The starting design is a 123-residue nanobody that sits against its target, a carboxypeptidase regulatory-like domain-containing protein from Bacteroidota, mainly through CDR1 and CDR3. All structures and binding outcomes here are computed, not measured.

Target: MRLLLALTSLFLIFSCTGFSQSKTFTFKGQVHSYGENLKGAKIEVLEAGNLIYETTTSGSGKFSFDLQSEREYTVEISKEELQTKIIWIKTKHTEELEFKVPVFDFDVYLKKEKNTPYDELLEIPVTLIKYNPEKKAFYMDKTYEDAIANKEQRIKDNTLQIRR

Starting nanobody: QVQLQESGGGLVQAGGSLRLSCTASGRTFSNYDMGWFRQAPGKDREFVAAIDGDGSTTDNAGSVKGRFTISRDNAKNTVYLQMNSLKPEDTAVYYCAAGFPIEYSASEWYMYWGQGTQVTVSS

Co-folded model of the target and the binder:
């Protein structure tokens, strides 16, 4: 008698079986250091602070990864003895994407941060990449870039002043 | 591996006080601007208070001005929200956030968020 009630509950569960697949976007580029392509740089993709993907640049310094739509990511690009760069990516879009969004291609330049007491202070996102519905493509947000450049300069100036 | 963890929430009588803490791990947040946001059931998340990286500039939502004080201790990688003269309308889940906001009240400029702590103010 109790088994018959379980069978009726199971029938209702299967009436809602639509699964919509998330759209993905491709990001690629190269890592450089001091005029050379940088092999062996680590690329770490995080969502909400959690590592979801990791790769290492090839001999040509190249990397590639795909991100799901409607999410936020940070990408950390690092190599021993070089300053880590952090890129913030937002894949939110306000329109239905009935077209193929172009692959976003970007370069990353790593430099040696020598003899600085602010190495930990430089682990800030320096770039924000967002979707532009008018251009139907991803872009680097200049408003953020300018704001963070000013903040980065104030951090450096305060650090040097403290050391004096 | 960046985490923000709120604590200090709970049940308090109207007119009472609570102090919320948010401790960061996996990264030093001394250069990040820090914010507190809250969300009551059925409502949008709203701005409460923010403090810049060195603690020299703060901002508060009008509804909490004079009652709530944000502060930070960068040596402990921790930000605080002192809440005084609590009212039933302050009942919400309180979230800590970190980023580089162009506008302190715009949640879209904060890239790291805690899981939240419940504050309940009874009449």
């Amino acid at each position: 008698m109790r088994l018959l009630l379980a069978l009726t509950s199971l029938f209702l569960i299967f009436s809602c079986t639509g699964f919509s697949q998330s759209k993905t976007f491709t990001f690629k580029g190269q890592v450089h250091s001091y005029g050379e392509n940088l092999k062996g740089a680590k690329i770490e993709v995080l969502e909400a602070g959690n590592l979801i993907y990791e790769t290492t640049t090839s001999g040509s310094g190249k990397f590639s990864f795909d991100l799901q739509s409607e999410r936020e990511y940070t990408v950390e690009i690092s190599k021993e003895e070089l300053q880590t760069k952090i890129i913030w990516i937002k894949t939110k879009h306000t329109e239905e994407l009935e077209f193929k969004v172009p692959v976003f291609d970007f370069d990353v330049y790593l430099k040696k941060e020598k003899n600085t007491p602010y190495d930990e202070l430089l682990e800030i996102p320096v770039t924000l990449i967002k979707y532009n519905p008018e251009k139907k493509a991803f872009y680097m947000d200049k408003t953020y870039e300018d704001a963070i450049a000013n903040k980065e300069q104030r951090i450096k100036d305060n650090t040097l002043q403290i050391r004096r | 591996q960046v985490q923000l963890q709120e604590s200090g929430g709970g049940l308090v009588q109207a007119g009472g006080s609570l102090r919320l803490s948010c401790t960061a791990s996996g990264r030093t947040f001394s250069n990040y601007d820090m914010g507190w946001f809250r969300q009551a059931p059925g409502k949008d998340r709203e701005f409460v208070a923010a403090i810049d990286g060195d603690g020299s500039t703060t901002d508060n939502a009008g509804s909490v001005k004079g009652r709530f004080t944000i502060s930070r201790d960068n040596a402990k990688n921790t930000v605080y929200l002192q809440m005084n003269s609590l009212k039933p309308e302050d009942t919400a889940v309180y979230y800590c956030a970190a980023g580089f906001p162009i506008e302190y009240s715009a949640s879209e400029w904060y890239m790291y968020w805690g899981q939240g702590t419940q504050v309940t103010v009874s009449s």

Numbering is sequential along each chain, not an antibody scheme, and residues are the binder's unless marked as the target's. In CDR1, Arg27 forms salt bridges with target Glu76 and Glu123, Asp33 pairs with target Lys151, and Asn31 and Tyr32 hydrogen-bond to target backbone. In CDR3, Phe100 lies against target Ile124, Pro125, Ile148 and Lys151. Ile102 and Trp109 meet a target helix, while Glu108 and Met111 reach a target strand.

Round 1 combines N31H in CDR1 with F100Q, A106R and M111A in CDR3. The variant's affinity is estimated to be higher than the starting design's. His31 gives up a hydrogen bond to the backbone of target Leu121 but adds contact with target Glu120. Gln100 lets go of target Pro125, Ala111 still covers target Trp88 and Pro125, and Arg106 makes no lasting contact. The pose shifts: Arg27 loses target Glu76, while it and Thr28 gain backbone hydrogen bonds to target Glu123. No single replacement can take the credit. All four carry forward into the parent, the best design so far.

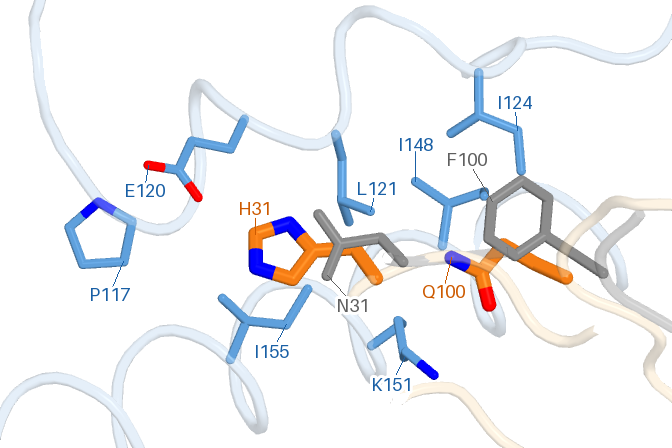
F100Q and N31H, with old side chains gray, new ones orange and target residues blue, including Glu120, Leu121, Ile124 and Ile148. Dashes in these pictures mark polar contacts in a single prediction; the description keeps to bonds found in a majority of the models.

Round 2 makes W109I in CDR3. Predicted binding favors the parent by a wide margin. Trp109 rests against target Tyr144, whereas the variant cannot be placed reliably. A short, branched side chain probably cannot stand in for the broad indole ring.

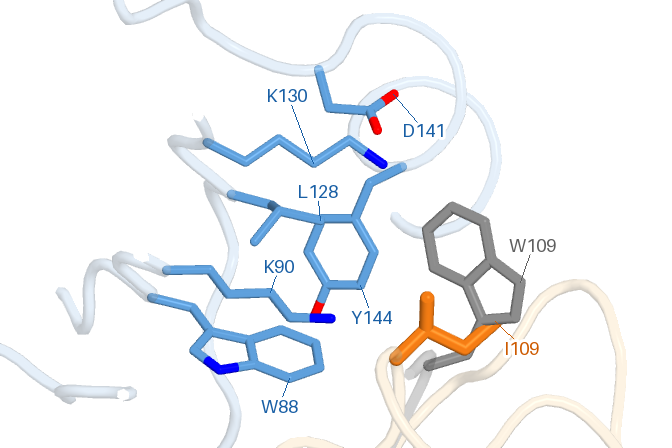
W109I laid onto the parent's pose, near target Trp88, Leu128 and Tyr144.

Round 3 tries G26K, T28R, W109N and Y112I. The result is predicted to be a much worse binder. In the parent, Thr28 and Tyr112 both hydrogen-bond to target Glu123, and Trp109 meets target Tyr144. The variant has no dependable pose, and with both loops altered the cause cannot be isolated.

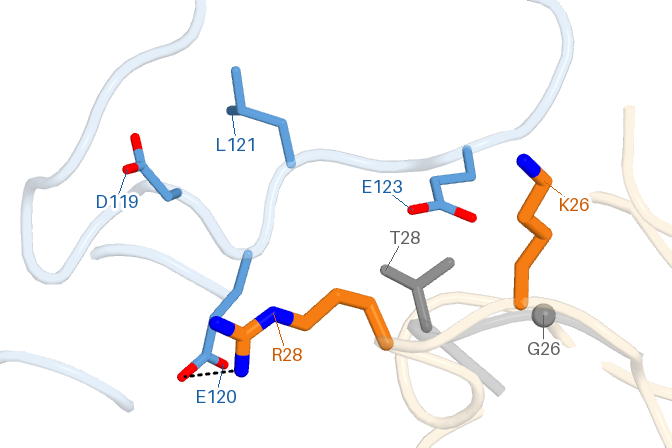
T28R and G26K beside target Asp119, Glu120, Leu121 and Glu123.

Round 4 makes I102V in CDR3, which is expected to make the binder superior to the parent. Ile102 touches Thr143 and Ala147 on the target helix; valine, one carbon smaller, keeps only the former. The contacts do not explain the gain, though the smaller branched side chain may fit more easily. This variant becomes the parent.

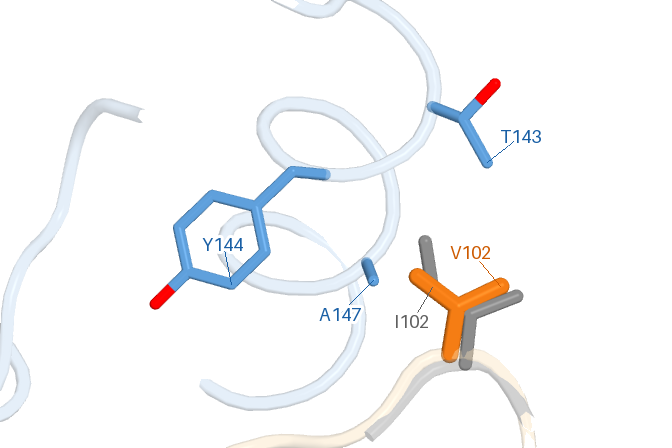
I102V with target Thr143, Tyr144 and Ala147.

Round 5 tests W109M. Affinity is estimated to be far lower than the parent's. Tryptophan here spans target Leu128 and Tyr144, and methionine reaches only the tyrosine. Elsewhere, Val2 loses its contact and Tyr32 its hydrogen bond with target Glu123, and Tyr112 leaves target Ile124. Hydrophobicity alone seems insufficient at position 109.

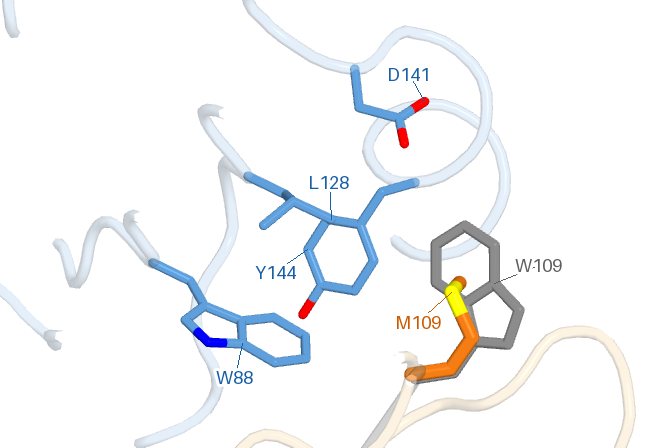
W109M among target Trp88, Leu128, Asp141 and Tyr144.

Round 6 brings together D33Q, W109Y and A111W. The modelled advantage goes heavily to the parent. No trustworthy pose emerges, but glutamine removes the charge that pairs with target Lys151, tyrosine shrinks the ring at 109, and tryptophan adds bulk where Ala111 meets target Trp88 and Pro125. Any of these could contribute.

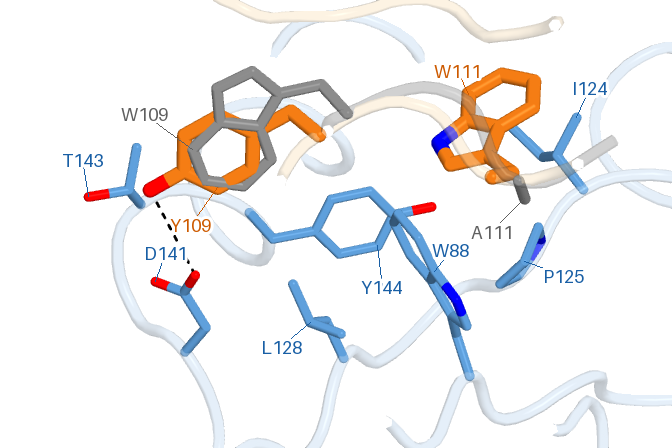
W109Y and A111W near target Trp88, Pro125, Leu128 and Tyr144.

Round 7 applies G26Y, Y32F, E108Q and A111L, giving what is predicted to be a worse binder. Tyr26, like glycine, only grazes target Glu123. Phe32 stays against target Glu123 and Ile124 but lacks tyrosine's hydrogen bond. Gln108 retains the backbone bond to target Lys90, and Leu111 adds contact with target Thr74. Val2, His31 and Tyr112 each lose some packing, which may outweigh that addition. The parent stands.

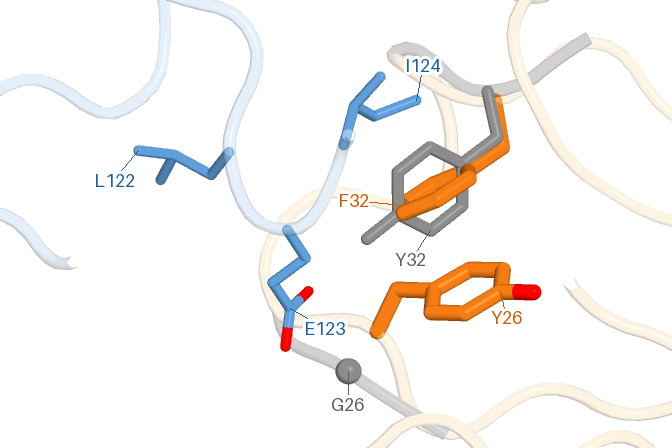
Y32F and G26Y beside target Leu122, Glu123 and Ile124.

Round 8 introduces Y32E, V102N, W109Y and Y112L, which are expected to leave the binder far inferior to the parent. All four original residues pack against the target, and the variant finds no convincing placement. Glu32 may also be repelled by target Glu123, though its effect cannot be separated from the others.

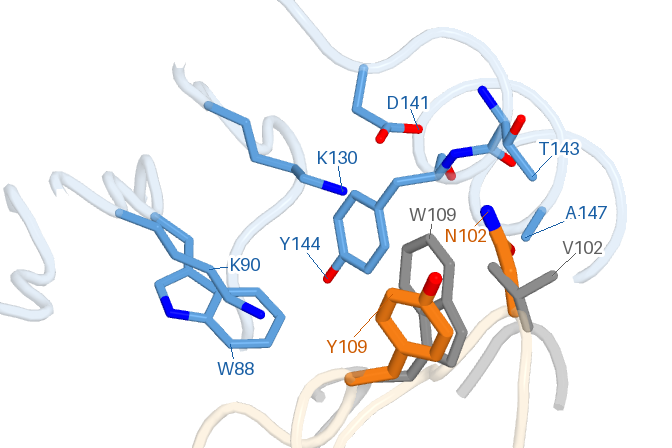
W109Y and V102N laid onto the parent's pose, near target Trp88, Thr143, Tyr144 and Ala147.

Round 9 combines H31N, Y32F and Y104L. Estimated affinity is higher than the parent's. His31 leans on target Leu121 and Ile155; the restored asparagine hydrogen-bonds to the backbone of target Glu120 and Leu122 and nestles against target Leu121 and Ile124. Its small amide plausibly suits this exposed main chain. Phe32 keeps the ring's packing without the hydrogen bond, Tyr112 loses target Ile124, and position 104 has no steady contact before or after. The replacements are not tested separately, and all three enter the parent.

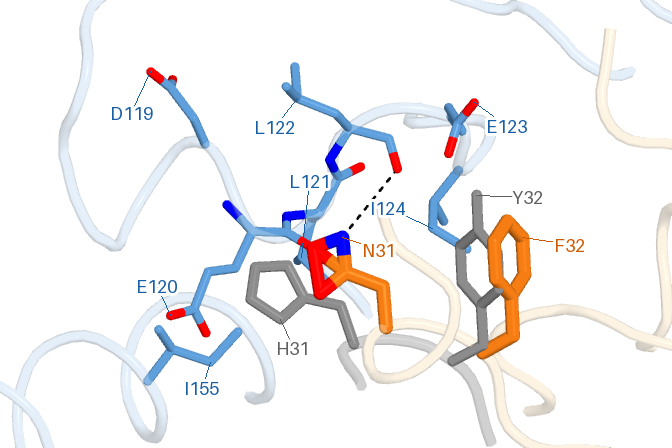
H31N and Y32F with target Asp119 through Ile124 and Ile155.

Round 10 tries T28S, N31I, Q100F and A111M. Predicted binding strongly favors the parent. Ser28 loses threonine's hydrogen bonds to target Leu122 and Glu123, and Ile31 loses asparagine's to the target backbone. Phe100 adds target Pro125 and Lys151, while Met111 touches the same residues as alanine. Arg27 trades its backbone bond to target Glu123 for a salt bridge, and Val2 and Phe32 leave that residue. The added contacts apparently cannot make up for CDR1's lost hydrogen bonds.

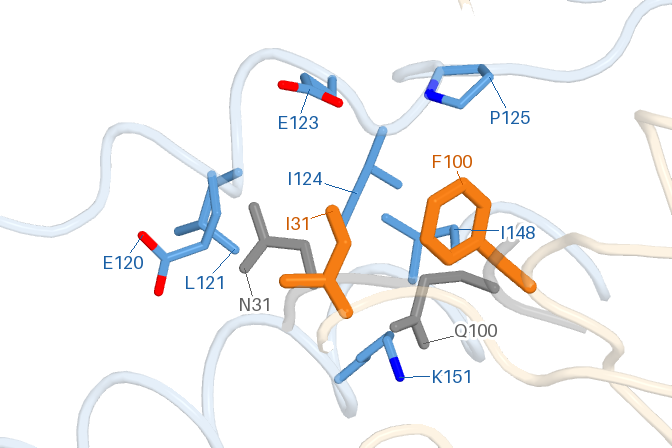
Q100F and N31I among target Glu120, Ile124, Pro125, Ile148 and Lys151.

Round 11 makes G99K in CDR3. The variant is predicted to bind far worse than the parent. Gly99 only brushes target Ile124, yet with lysine no reliable complex is found. There may be no room for a side chain, or the loop may need glycine's backbone freedom.

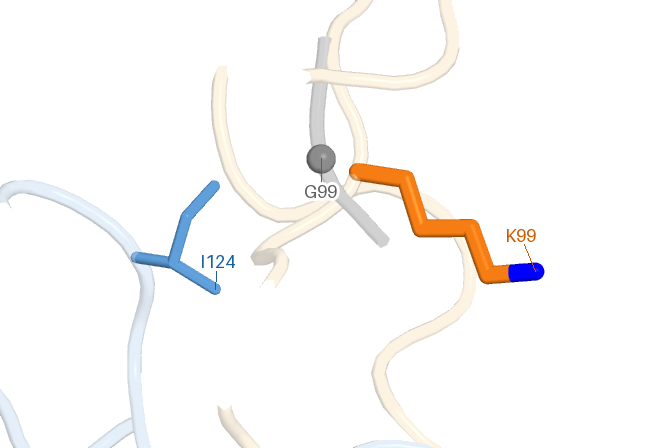
G99K laid onto the parent's pose, beside target Ile124.

Round 12 tests G99L, which is expected to make the binder much inferior to the parent. Again the pose is unresolved. Leucine is uncharged and chemically suited to target Ile124, so size or loop shape is a likelier explanation than charge for both results.

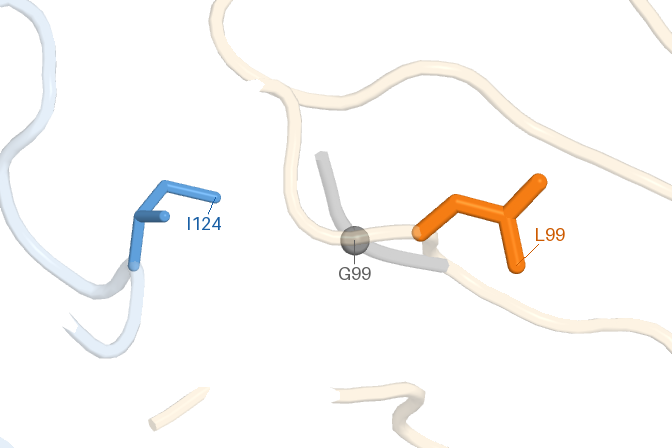
G99L laid onto the parent's pose, beside target Ile124.

Round 13 applies N31Y, V102G, L104V and E108F. Affinity is estimated to fall far below the parent's. Tyrosine replaces the compact amide that bonds to the target backbone, and glycine removes the side chain resting on target Thr143 and Tyr144. Both are plausible costs, but with four replacements and no settled pose, neither is established.

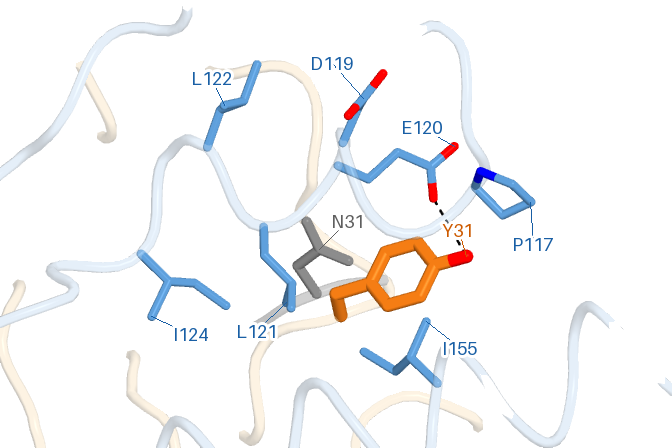
N31Y near target Glu120, Leu121, Leu122, Ile124 and Ile155.

Round 14 makes D33E in CDR1. The computed advantage lies with the parent, and it is large. Asp33 in this parent scarcely reaches target Lys151, whereas the longer glutamate forms a salt bridge with it. Meanwhile, Asn31 loses its hydrogen bond to the backbone of target Leu122. The new pairing may pull CDR1 out of position, although the contact changes seem small for such a drop.

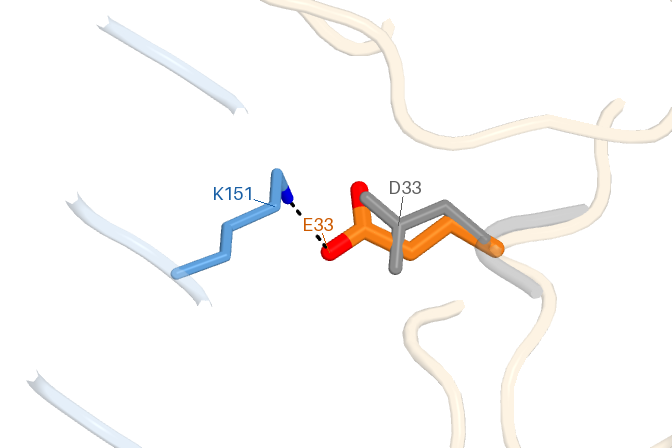
D33E with target Lys151.

Round 15 introduces R27Q, T28D, G99N and Y112H. The prediction is a much worse binder. Its placement is uncertain, but glutamine cannot keep Arg27's salt bridge with target Glu113, and aspartate puts a negative charge where Thr28 bonds to target Glu123. Tyr112's fit against target Pro125 is also at risk, and rounds 11 and 12 suggest that losing Gly99 could suffice.

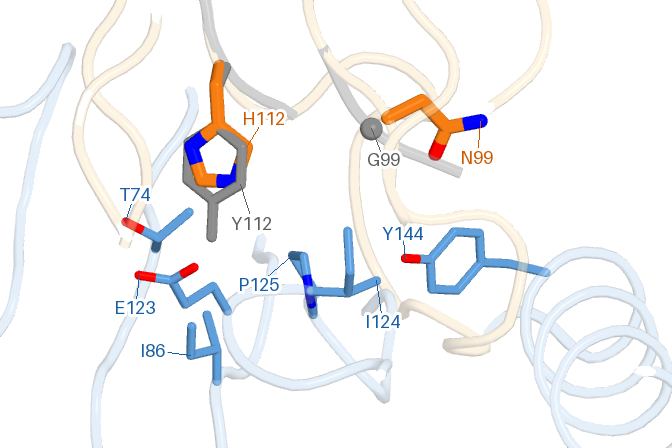
Y112H and G99N laid onto the parent's pose, near target Glu123, Ile124 and Pro125.

Round 16 combines F32Y, Q100F, R106A and A111E, which are expected to leave binding far inferior to the parent's. No credible pose results. Three replacements restore starting residues, while Glu111 brings a charge to the nonpolar patch of target Trp88 and Pro125. Burying that charge is a reasonable suspect, but it is not tested alone.

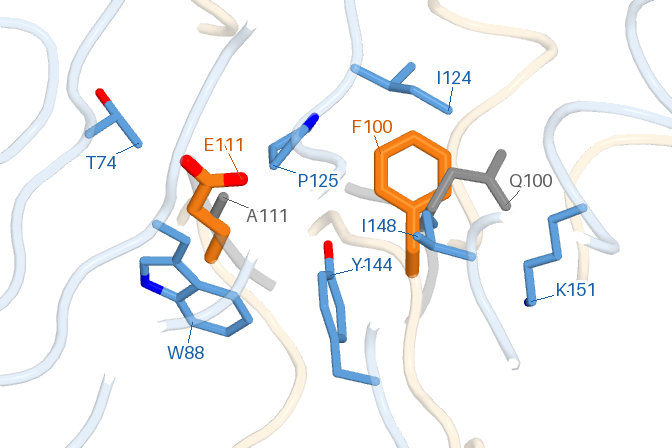
Q100F and A111E among target Trp88, Ile124, Pro125 and Ile148.

Round 17 tries F32S, W109F, Y110F and Y112H. Estimated affinity is far lower than the parent's. In the parent, Phe32 lies against target Glu123 and Ile124, Trp109 spans target Leu128, Thr143 and Tyr144, and Tyr110 merely skims target Trp88. Every replacement shrinks or removes an aromatic side chain, which may explain why the variant has no well-defined pose.

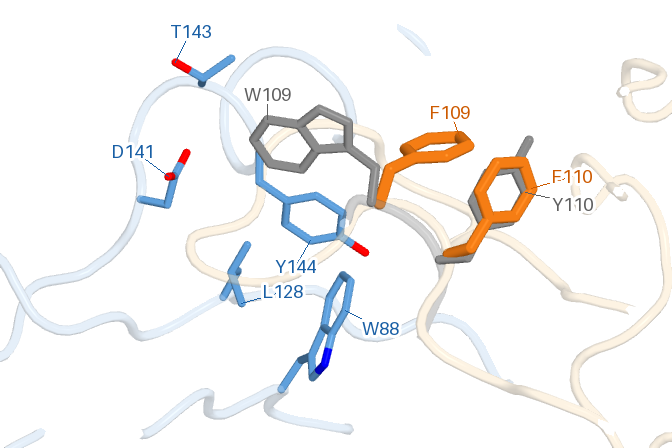
W109F and Y110F laid onto the parent's pose, near target Trp88, Leu128, Thr143 and Tyr144.

Round 18 applies R27N, N31L and Y112R. Predicted binding favors the parent by a long way. Asn27 and Arg112 hold no steady contact, giving up the bonds to target Glu113 and Glu123. Leu31 loses the bonds to target Glu120 and Leu122, and its backbone bonds to target Lys151 instead. The nanobody shifts, pairing Asp52 with target Arg154 while Gln1 and Val2 lose contacts. The new arrangement apparently does not repay what is lost.

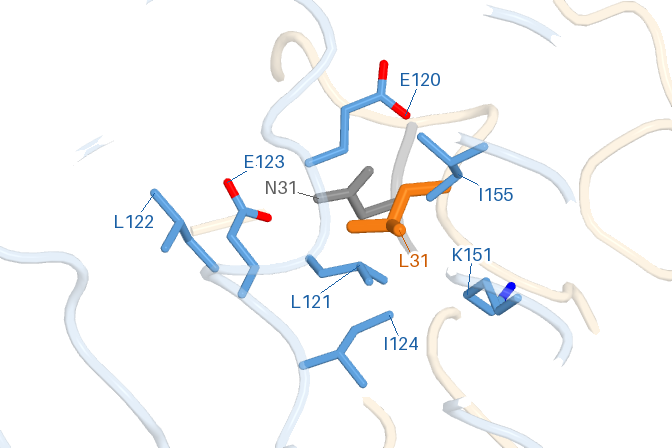
N31L near target Glu120, Leu122, Lys151 and Ile155.

The best design overall is the round 9 variant, which differs from the start by Y32F, F100Q, I102V, Y104L, A106R and M111A. It is predicted to bind far better than the starting design, and its interface is modelled with confidence.

Final nanobody: QVQLQESGGGLVQAGGSLRLSCTASGRTFSNFDMGWFRQAPGKDREFVAAIDGDGSTTDNAGSVKGRFTISRDNAKNTVYLQMNSLKPEDTAVYYCAAGQPVELSRSEWYAYWGQGTQVTVSS

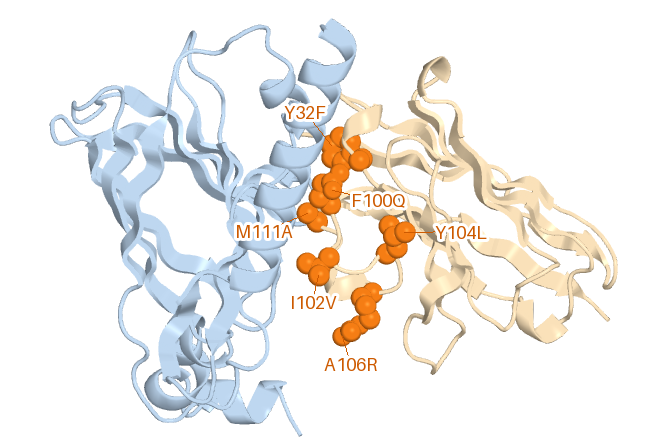
The whole final complex, with the target pale blue, the binder pale orange and side chains that differ from the start as orange spheres.

The predictions favor a binder that hydrogen-bonds along the target's Glu120 to Glu123 stretch, largely to its backbone. Small polar side chains, Thr28 and Asn31, do this work with Tyr112 and the backbone of Arg27, whose positive side chain pairs with target Glu113. An aromatic ring at 32 covers target Ile124 and can do without a hydroxyl.

In CDR3, they favor tryptophan at 109 against target Leu128, Thr143 and Tyr144, glycine at 99, and valine over isoleucine at 102, all supported by single replacements. Gln100 against target Ile124 and Ile148, and a small Ala111 against target Trp88 and Pro125, are supported only in combination. Position 108 meets target Lys90 through its backbone.

The predictions argue against exchanging Trp109 for an aliphatic residue, adding bulk at 99 or lengthening Asp33 to glutamate. Less directly, they disfavor hydrophobic residues at 31, replacing Tyr112, and bulk or charge at 111. Above all, they discourage gaining a salt bridge or extra packing at the expense of CDR1's hydrogen bonds to the target backbone.